# What Makes a Binder Hold the Abasic Site Processing Protein

The target is the abasic site processing protein from Brevundimonas, and the first binder is a 63-residue miniprotein.

Target sequence: MCNEYQLILPFDDIIAAFNQTGDRLVFPGGMPNFGPMASIRIGDRAPVIHMGKAGPEVLMTPWAWKGPGGRPVFNFRSDGRSFQGSHRCLIPSDGFFEFTDAEPGQKRKTKWRFTLAGQRLFWVAGLIKDGAFAMLTTEPGVDIATYHDRQIVVLRPQDGAAWLNLQTPHDDLLRALPAGSLDAEKVFPVAA

Starting binder sequence, the first running best: QALFGDDDDDDENKLAMMNWLLEQIAEAAGKDPEEARQLLKMLIMVANGNGESIFNYDYDEDQ

In silico complex, binder last:
Amino acid sequence: MCNEYQLILPFDDIIAAFNQTGDRLVFPGGMPNFGPMASIRIGDRAPVIHMGKAGPEVLMTPWAWKGPGGRPVFNFRSDGRSFQGSHRCLIPSDGFFEFTDAEPGQKRKTKWRFTLAGQRLFWVAGLIKDGAFAMLTTEPGVDIATYHDRQIVVLRPQDGAAWLNLQTPHDDLLRALPAGSLDAEKVFPVAA
Amino acid sequence: QALFGDDDDDDENKLAMMNWLLEQIAEAAGKDPEEARQLLKMLIMVANGNGESIFNYDYDEDQ
Repeated sequence: MCNEYQLILPFDDIIAAFNQTGDRLVFPGGMPNFGPMASIRIGDRAPVIHMGKAGPEVLMTPWAWKGPGGRPVFNFRSDGRSFQGSHRCLIPSDGFFEFTDAEPGQKRKTKWRFTLAGQRLFWVAGLIKDGAFAMLTTEPGVDIATYHDRQIVVLRPQDGAAWLNLQTPHDDLLRALPAGSLDAEKVFPVAA
Repeated sequence: QALFGDDDDDDENKLAMMNWLLEQIAEAAGKDPEEARQLLKMLIMVANGNGESIFNYDYDEDQ
């Protein structure tokens, strides 16, 4: 399951991507200031977009909340659920990682980066609870199925407002994108 | 680079999970001994390379 992603693009690109929804980010506490993050891991603070009192705004919050028995919750199944009363968020990203078994002769697992084809940035659909966020997951599409038996819910830039402003359940929104939507790049081991 | 340690992203994700668990154990200590015990079991599993269920956990209950 996804436990690492990146956000290297400048904050202005996040704003531009959000503007594709037709809504506008607000900054009641001022503009957030953060640098490129090549490896966002569980427990790291990262920017997410949620619906604040004045409109959609950026929140810096850690990844993972504490679930029953103290178990970390950093991925959350979306299958067959209603999120009408949930605290929803968009998690901006320009790539996420999955790990597969080590290749013959390698000790470390194979690391893959996934990006949204034709887009500089995408959203992961998420939830906020107890001052932390988690990523929604769904059944894997063709682009992910050979790497893992679940995938995070990737949203195109223009679809972010539909998740934030969810008035009724939107099963089509919380599904894998069509085949060919995600590009995979092996980042370890490097090519011989 | 036989003399250098590997640049092991899997170890960094393991360390991130261990740090998160240590913070939760510290918070639970003295308040909820059963939760602290469960968190310690998870920490030991991660430390011993048996943390796959934690890393691959896909929470499927409403909360």

Every structure, contact and binding effect described here is computed; none has been measured.

## The Two Long Helices

Problem: Asn13 sits near the start of the binder's helix 1. State whether N13V is favourable or unfavourable for binding.

Solution: Unfavourable, by prediction, and the running best stays as it was. In the starting design, binder Asn13 lies against target Asn3 and Arg41 and hydrogen-bonds to target Glu4 and Arg41. Val13 keeps only the contact with Asn3. The likely reason is polarity: valine's side chain cannot form hydrogen bonds, and its neighbours on the target here are polar or charged.

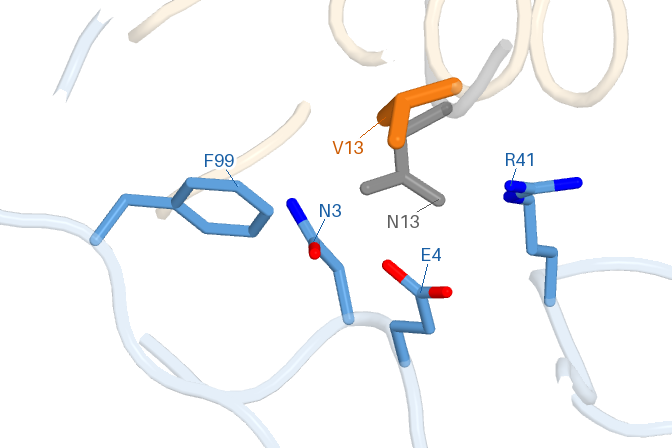
Close-up of N13V with target residues Asn3, Glu4, Arg41 and Phe99; the old side chain is gray, the new one orange and the target's residues blue. Here and below, any dashes link polar atoms that lie close in one sampled model; the text follows the consensus of the predictions, so the two can differ.

Problem: One position earlier on helix 1 is Glu12. Is E12Y tolerated without loss of affinity?

Solution: Yes, it is tolerated, with predicted affinity about unchanged, so the mutation is not carried forward. Glu12 of the binder touches target Arg41 and forms a salt bridge with it. Tyr12 gives up the charge pairing but still rests against Arg41. An aromatic ring can sit well against an arginine side chain, which may offset the lost salt bridge. Small contact changes elsewhere go both ways: binder Asp60, for instance, swaps a backbone hydrogen bond to target Arg81 for a salt bridge with it.

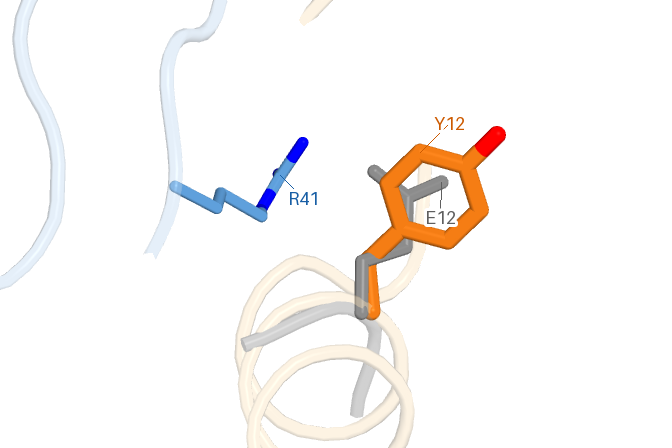
Close-up of E12Y beside target residue Arg41.

Problem: Glu35 is on the binder's helix 2. Could E35R cost the binder some of its grip on the target?

Solution: Yes, the grip is predicted to loosen, and the running best stands. Glu35 lies against target Lys66 and Gly70 and makes a salt bridge with Lys66. With arginine in its place, the model no longer settles on a reliable position for the side chain. Charge offers a simple explanation: the mutation replaces an attractive partner for Lys66 with a second positive group, which should repel it.

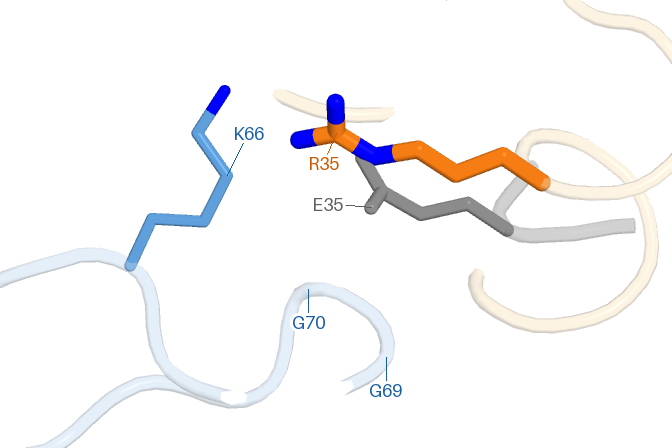
Close-up of E35R with target residues Lys66, Gly69 and Gly70.

## The N-Terminal Loop and the Start of Helix 1

Problem: Asp6 belongs to the flexible loop ahead of helix 1. How would you characterise the impact of D6E on the bound state?

Solution: The bound state is predicted to be stabilised, and D6E enters the running best. The local contacts do not explain why. Asp6 only grazes target Arg108, and Glu6 has no lasting contact with the target at all. The negative charge is kept on a slightly longer side chain. Elsewhere, binder Glu61 gains contact with target Phe76, while binder Glu12 loses its salt bridge with target Arg41 and Asp60 loses its backbone hydrogen bond to Arg81. That mixed balance leaves the cause open.

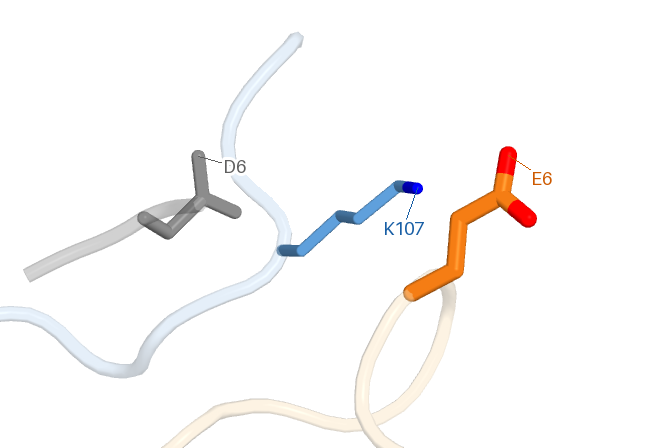
Close-up of D6E near target residue Lys107, with the old binder laid onto the new pose.

Problem: Return to Asn13 on helix 1, now in the design carrying D6E. If N13S were made, would you call the result a stronger or weaker binder?

Solution: Stronger, according to the prediction, and N13S joins D6E in the running best. Asn13 here hydrogen-bonds to target Asn3, Glu4 and Arg41, yet Ser13 merely brushes Asn3 and Arg41. The site evidently does not depend on asparagine's hydrogen bonds. Serine is small and still polar, which may suit these surroundings better than the nonpolar valine tried earlier, though that comparison spans two slightly different backgrounds. Binder Trp20 also gains contact with target Arg71, and binder Glu61 with target Arg81.

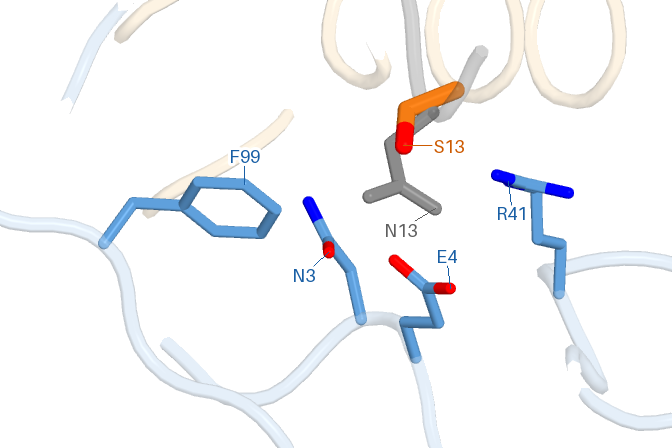
Close-up of N13S with target residues Asn3, Glu4, Arg41 and Phe99.

## The C-Terminal Loop

Problem: Glu61 lies in the loop near the binder's C-terminus. Should I expect E61R to boost binding?

Solution: No, expect a steep decline in predicted binding; the mutation is dropped. Glu61 rests against target Phe76 and Arg81 and pairs its negative charge with Arg81. Once it becomes arginine, the modelled side chain has no dependable placement. The probable cause is like charge: Arg61 would face Arg81, turning attraction into repulsion.

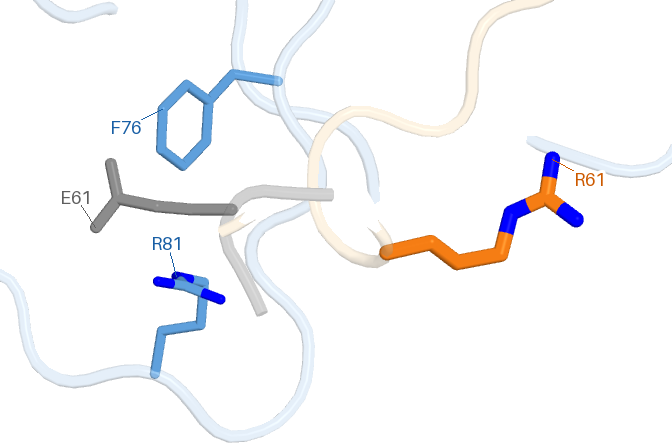
Close-up of E61R with target residues Phe76 and Arg81, the variant laid onto the earlier design's pose.

Problem: Asp58 sits in the same loop. State whether D58S is favourable or unfavourable for binding.

Solution: Strongly unfavourable, as modelled, so Asp58 remains. It is among the busiest residues of the binder, with salt bridges to target Arg77 and Arg150, a hydrogen bond to target Thr137, and contact with Met1, Arg77 and Thr137. The model cannot place Ser58 reliably. Serine is polar but uncharged, so it cannot replace the salt bridges to two arginines, and that loss probably accounts for much of the damage.

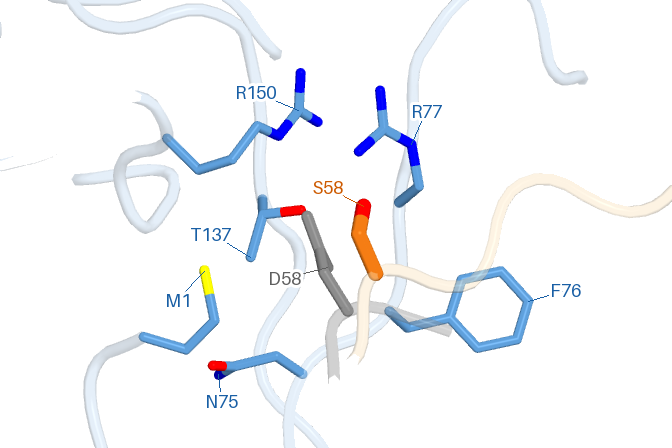
Close-up of D58S with target residues Met1, Asn75, Phe76, Arg77, Thr137 and Arg150, the variant laid onto the earlier design's pose.

## Helix 1 and the Loop Before It

Problem: Gln24 is towards the far end of helix 1. Is Q24V tolerated without loss of affinity?

Solution: No, some affinity is predicted to be lost, and glutamine stays. This happens even though Val24 makes a fuller contact with target Lys66, which Gln24 only skims. A nonpolar side chain against a charged lysine may be worth little. Meanwhile binder Met42 loses contact with target Gly70, and binder Glu61 with target Arg81. More contact at the mutated position does not guarantee a better complex.

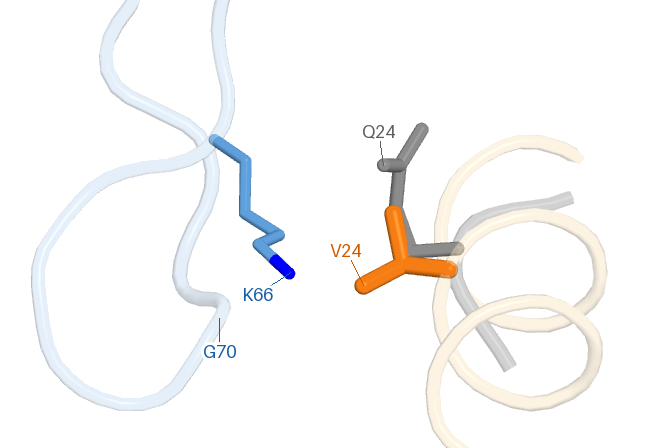
Close-up of Q24V with target residues Lys66 and Gly70.

Problem: Asp9 is in the N-terminal loop. Could D9P cost the binder some of its grip on the target?

Solution: No, the grip is predicted to tighten, and D9P is added to the running best. Asp9 forms a salt bridge with target Lys111. Pro9 cannot, but it rests against target Phe99, and the neighbouring binder residue Asp10 takes over the salt bridge with Lys111 while also touching Phe99. The gain may come from adding a nonpolar contact without leaving Lys111 unpaired. One contact is lost elsewhere, between binder Trp20 and target Trp65.

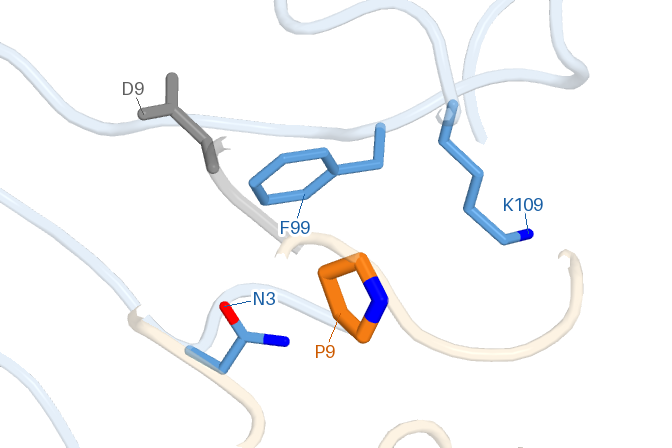
Close-up of D9P with target residues Asn3, Phe99 and Lys109, the old binder laid onto the new pose.

## Aromatic Anchors and the Acidic Loop

Problem: Tyr57 opens the C-terminal loop. How would you characterise the impact of Y57H on the bound state?

Solution: The bound state is predicted to be strongly destabilised, and tyrosine is retained. Tyr57 lies against target Arg71 and Pro72, whereas His57 only grazes Met1 and Asn75. Histidine's smaller, more polar ring is probably a poor substitute for that broad contact. The N-terminal loop changes too: binder Asp10 loses Phe99 and its salt bridge with Lys111, pairing with target Lys109 instead.

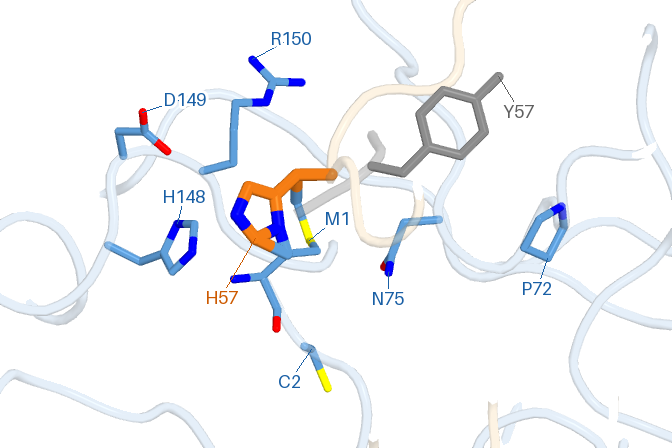
Close-up of Y57H with target residues Met1, Cys2, Pro72, Asn75, His148, Asp149 and Arg150.

Problem: Asp10 of the binder sits close to target Glu4, a residue of the same charge. If D10Y were made, would you call the result a stronger or weaker binder?

Solution: Much weaker, in the model's ranking, and Asp10 is kept. The mutation removes the like-charge clash with Glu4, but also the contact with target Phe99 and the salt bridge with target Lys111. Tyr10 rests against Lys109 instead, and binder Ser13 gains a hydrogen bond to target Asn3. The negative charge facing Lys111 appears to matter more than relief from Glu4.

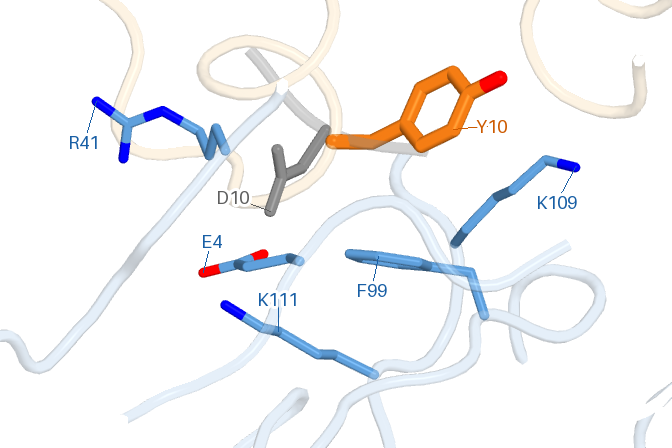
Close-up of D10Y with target residues Glu4, Arg41, Phe99, Lys109 and Lys111.

Problem: Phe55 is on the short helix 3. Should I expect F55L to boost binding?

Solution: No, expect a decline in predicted binding; phenylalanine stays. Phe55 lies against target Asn3. In the variant, contact with Asn3 comes through a hydrogen bond from the backbone of Leu55 rather than from its side chain. Leucine lacks the flat aromatic ring, which may be what this position misses. Binder Tyr57 gains contact with target Phe74, while binder Asp10 loses Phe99.

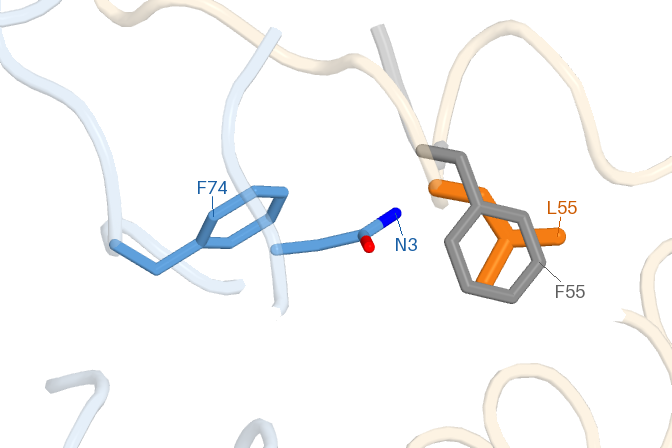
Close-up of F55L with target residues Asn3 and Phe74.

Problem: Tyr59 is in the middle of the C-terminal loop. State whether Y59W is favourable or unfavourable for binding.

Solution: Strongly unfavourable, by prediction, so the running best is unchanged. Tyr59 rests against target Pro68, Val73 and Phe76, while its backbone hydrogen-bonds with the backbone of target Asn75 and Arg77. Trp59 has no trustworthy position in the model. Both residues are aromatic, so size is the likelier problem: the bulkier tryptophan may not fit where tyrosine does.

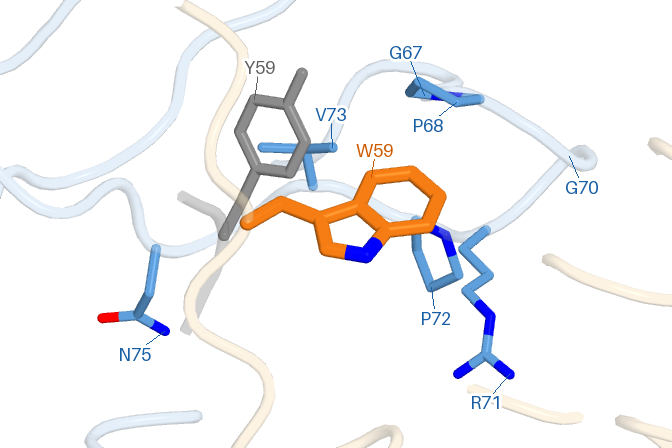
Close-up of Y59W with target residues Gly67, Pro68, Gly70, Arg71, Pro72, Val73 and Asn75.

## The N-Terminal End

Problem: Ala2 is almost at the start of the binder. Is A2W tolerated without loss of affinity?

Solution: Yes, with predicted affinity about the same, though that is no reason to adopt it. Ala2 just reaches target Lys107, and Trp2 holds no steady contact. A large aromatic side chain probably adds little where it finds no surface to rest against.

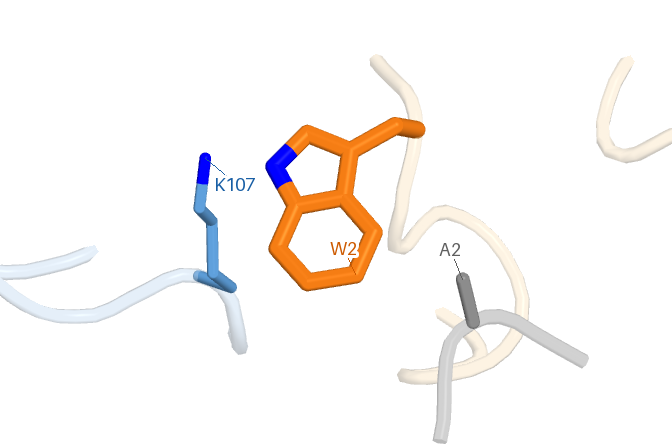
Close-up of A2W near target residue Lys107, the old binder laid onto the new pose.

Problem: Asp11 begins helix 1. Could D11A cost the binder some of its grip on the target?

Solution: Yes, the grip is predicted to loosen greatly, and Asp11 remains. Neither Asp11 nor Ala11 has a steady contact with the target, so the direct contacts cannot explain the result. The visible change is next door, where binder Asp10 loses its salt bridge with target Lys111 and its closeness to Glu4. Removing a negative charge may also weaken the loop's general attraction to this lysine- and arginine-rich area.

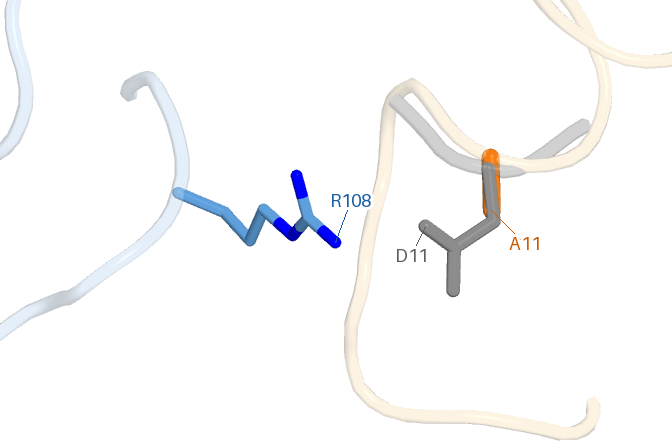
Close-up of D11A near target residue Arg108.

Problem: Glu6, introduced earlier, is in the N-terminal loop. How would you characterise the impact of E6W on the bound state?

Solution: The bound state is predicted to be strongly destabilised, so Glu6 stays. Glu6 lightly touches target Lys107 and Lys109; Trp6 has no lasting contact. Binder Pro9 moves against Arg108 and Lys109, and Asp10 again loses its salt bridge with Lys111. Swapping a negative charge for a neutral, bulky ring is a plausible cause in such a basic neighbourhood.

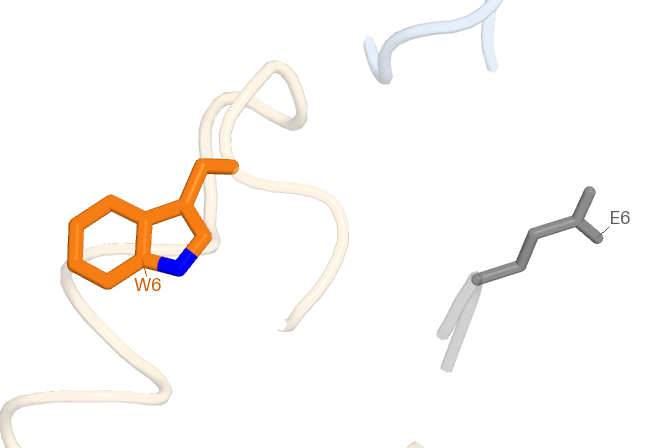
Close-up of E6W, the old binder laid onto the new pose, with no target residue close enough to be drawn.

The overall best design therefore carries D6E, N13S and D9P, and is predicted to bind far better than the start.

Final binder sequence: QALFGEDDPDDESKLAMMNWLLEQIAEAAGKDPEEARQLLKMLIMVANGNGESIFNYDYDEDQ

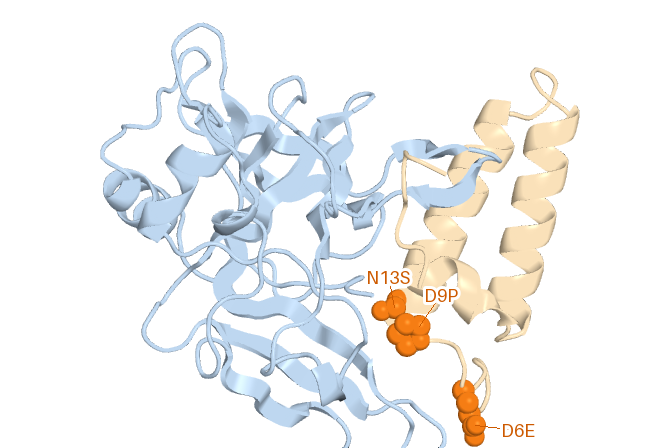
The whole final complex, with the target pale blue, the binder pale orange and the side chains that differ from the start shown as orange spheres.

## What This Target Wants from a Binder

The predictions favor negative charge wherever the binder meets the target's lysines and arginines. Glu35 serves Lys66, Asp58 serves Arg77 and Arg150, and Glu61 serves Arg81; arginine at 35 or 61, or serine at 58, is predicted to do harm. In the N-terminal loop, Asp10 pairs with Lys111, and every candidate that loses this pairing from the design with Pro9 fares far worse, although other contacts change as well. Acidic residues at 6 and 11 also appear useful despite little or no direct contact.

The C-terminal loop favors particular aromatic side chains. Tyrosine is preferred over histidine at 57 and over tryptophan at 59, while phenylalanine beats leucine at 55. Trp20, Met17, Leu39, Met42 and Ile54 add largely nonpolar contacts in the final model, but no mutation tests them.

Position 13 favors small, polar serine over asparagine, and valine is best avoided there. Position 9 favors proline, provided Asp10 can hold Lys111. Position 12 accepts glutamate or tyrosine about equally, and position 2 seems indifferent to tryptophan. Valine at 24 is a caution against chasing contact for its own sake.

In short, the predictions favor matching the target's positive charges, keeping the well-fitted aromatics, and avoiding positive charge or unsupported bulk.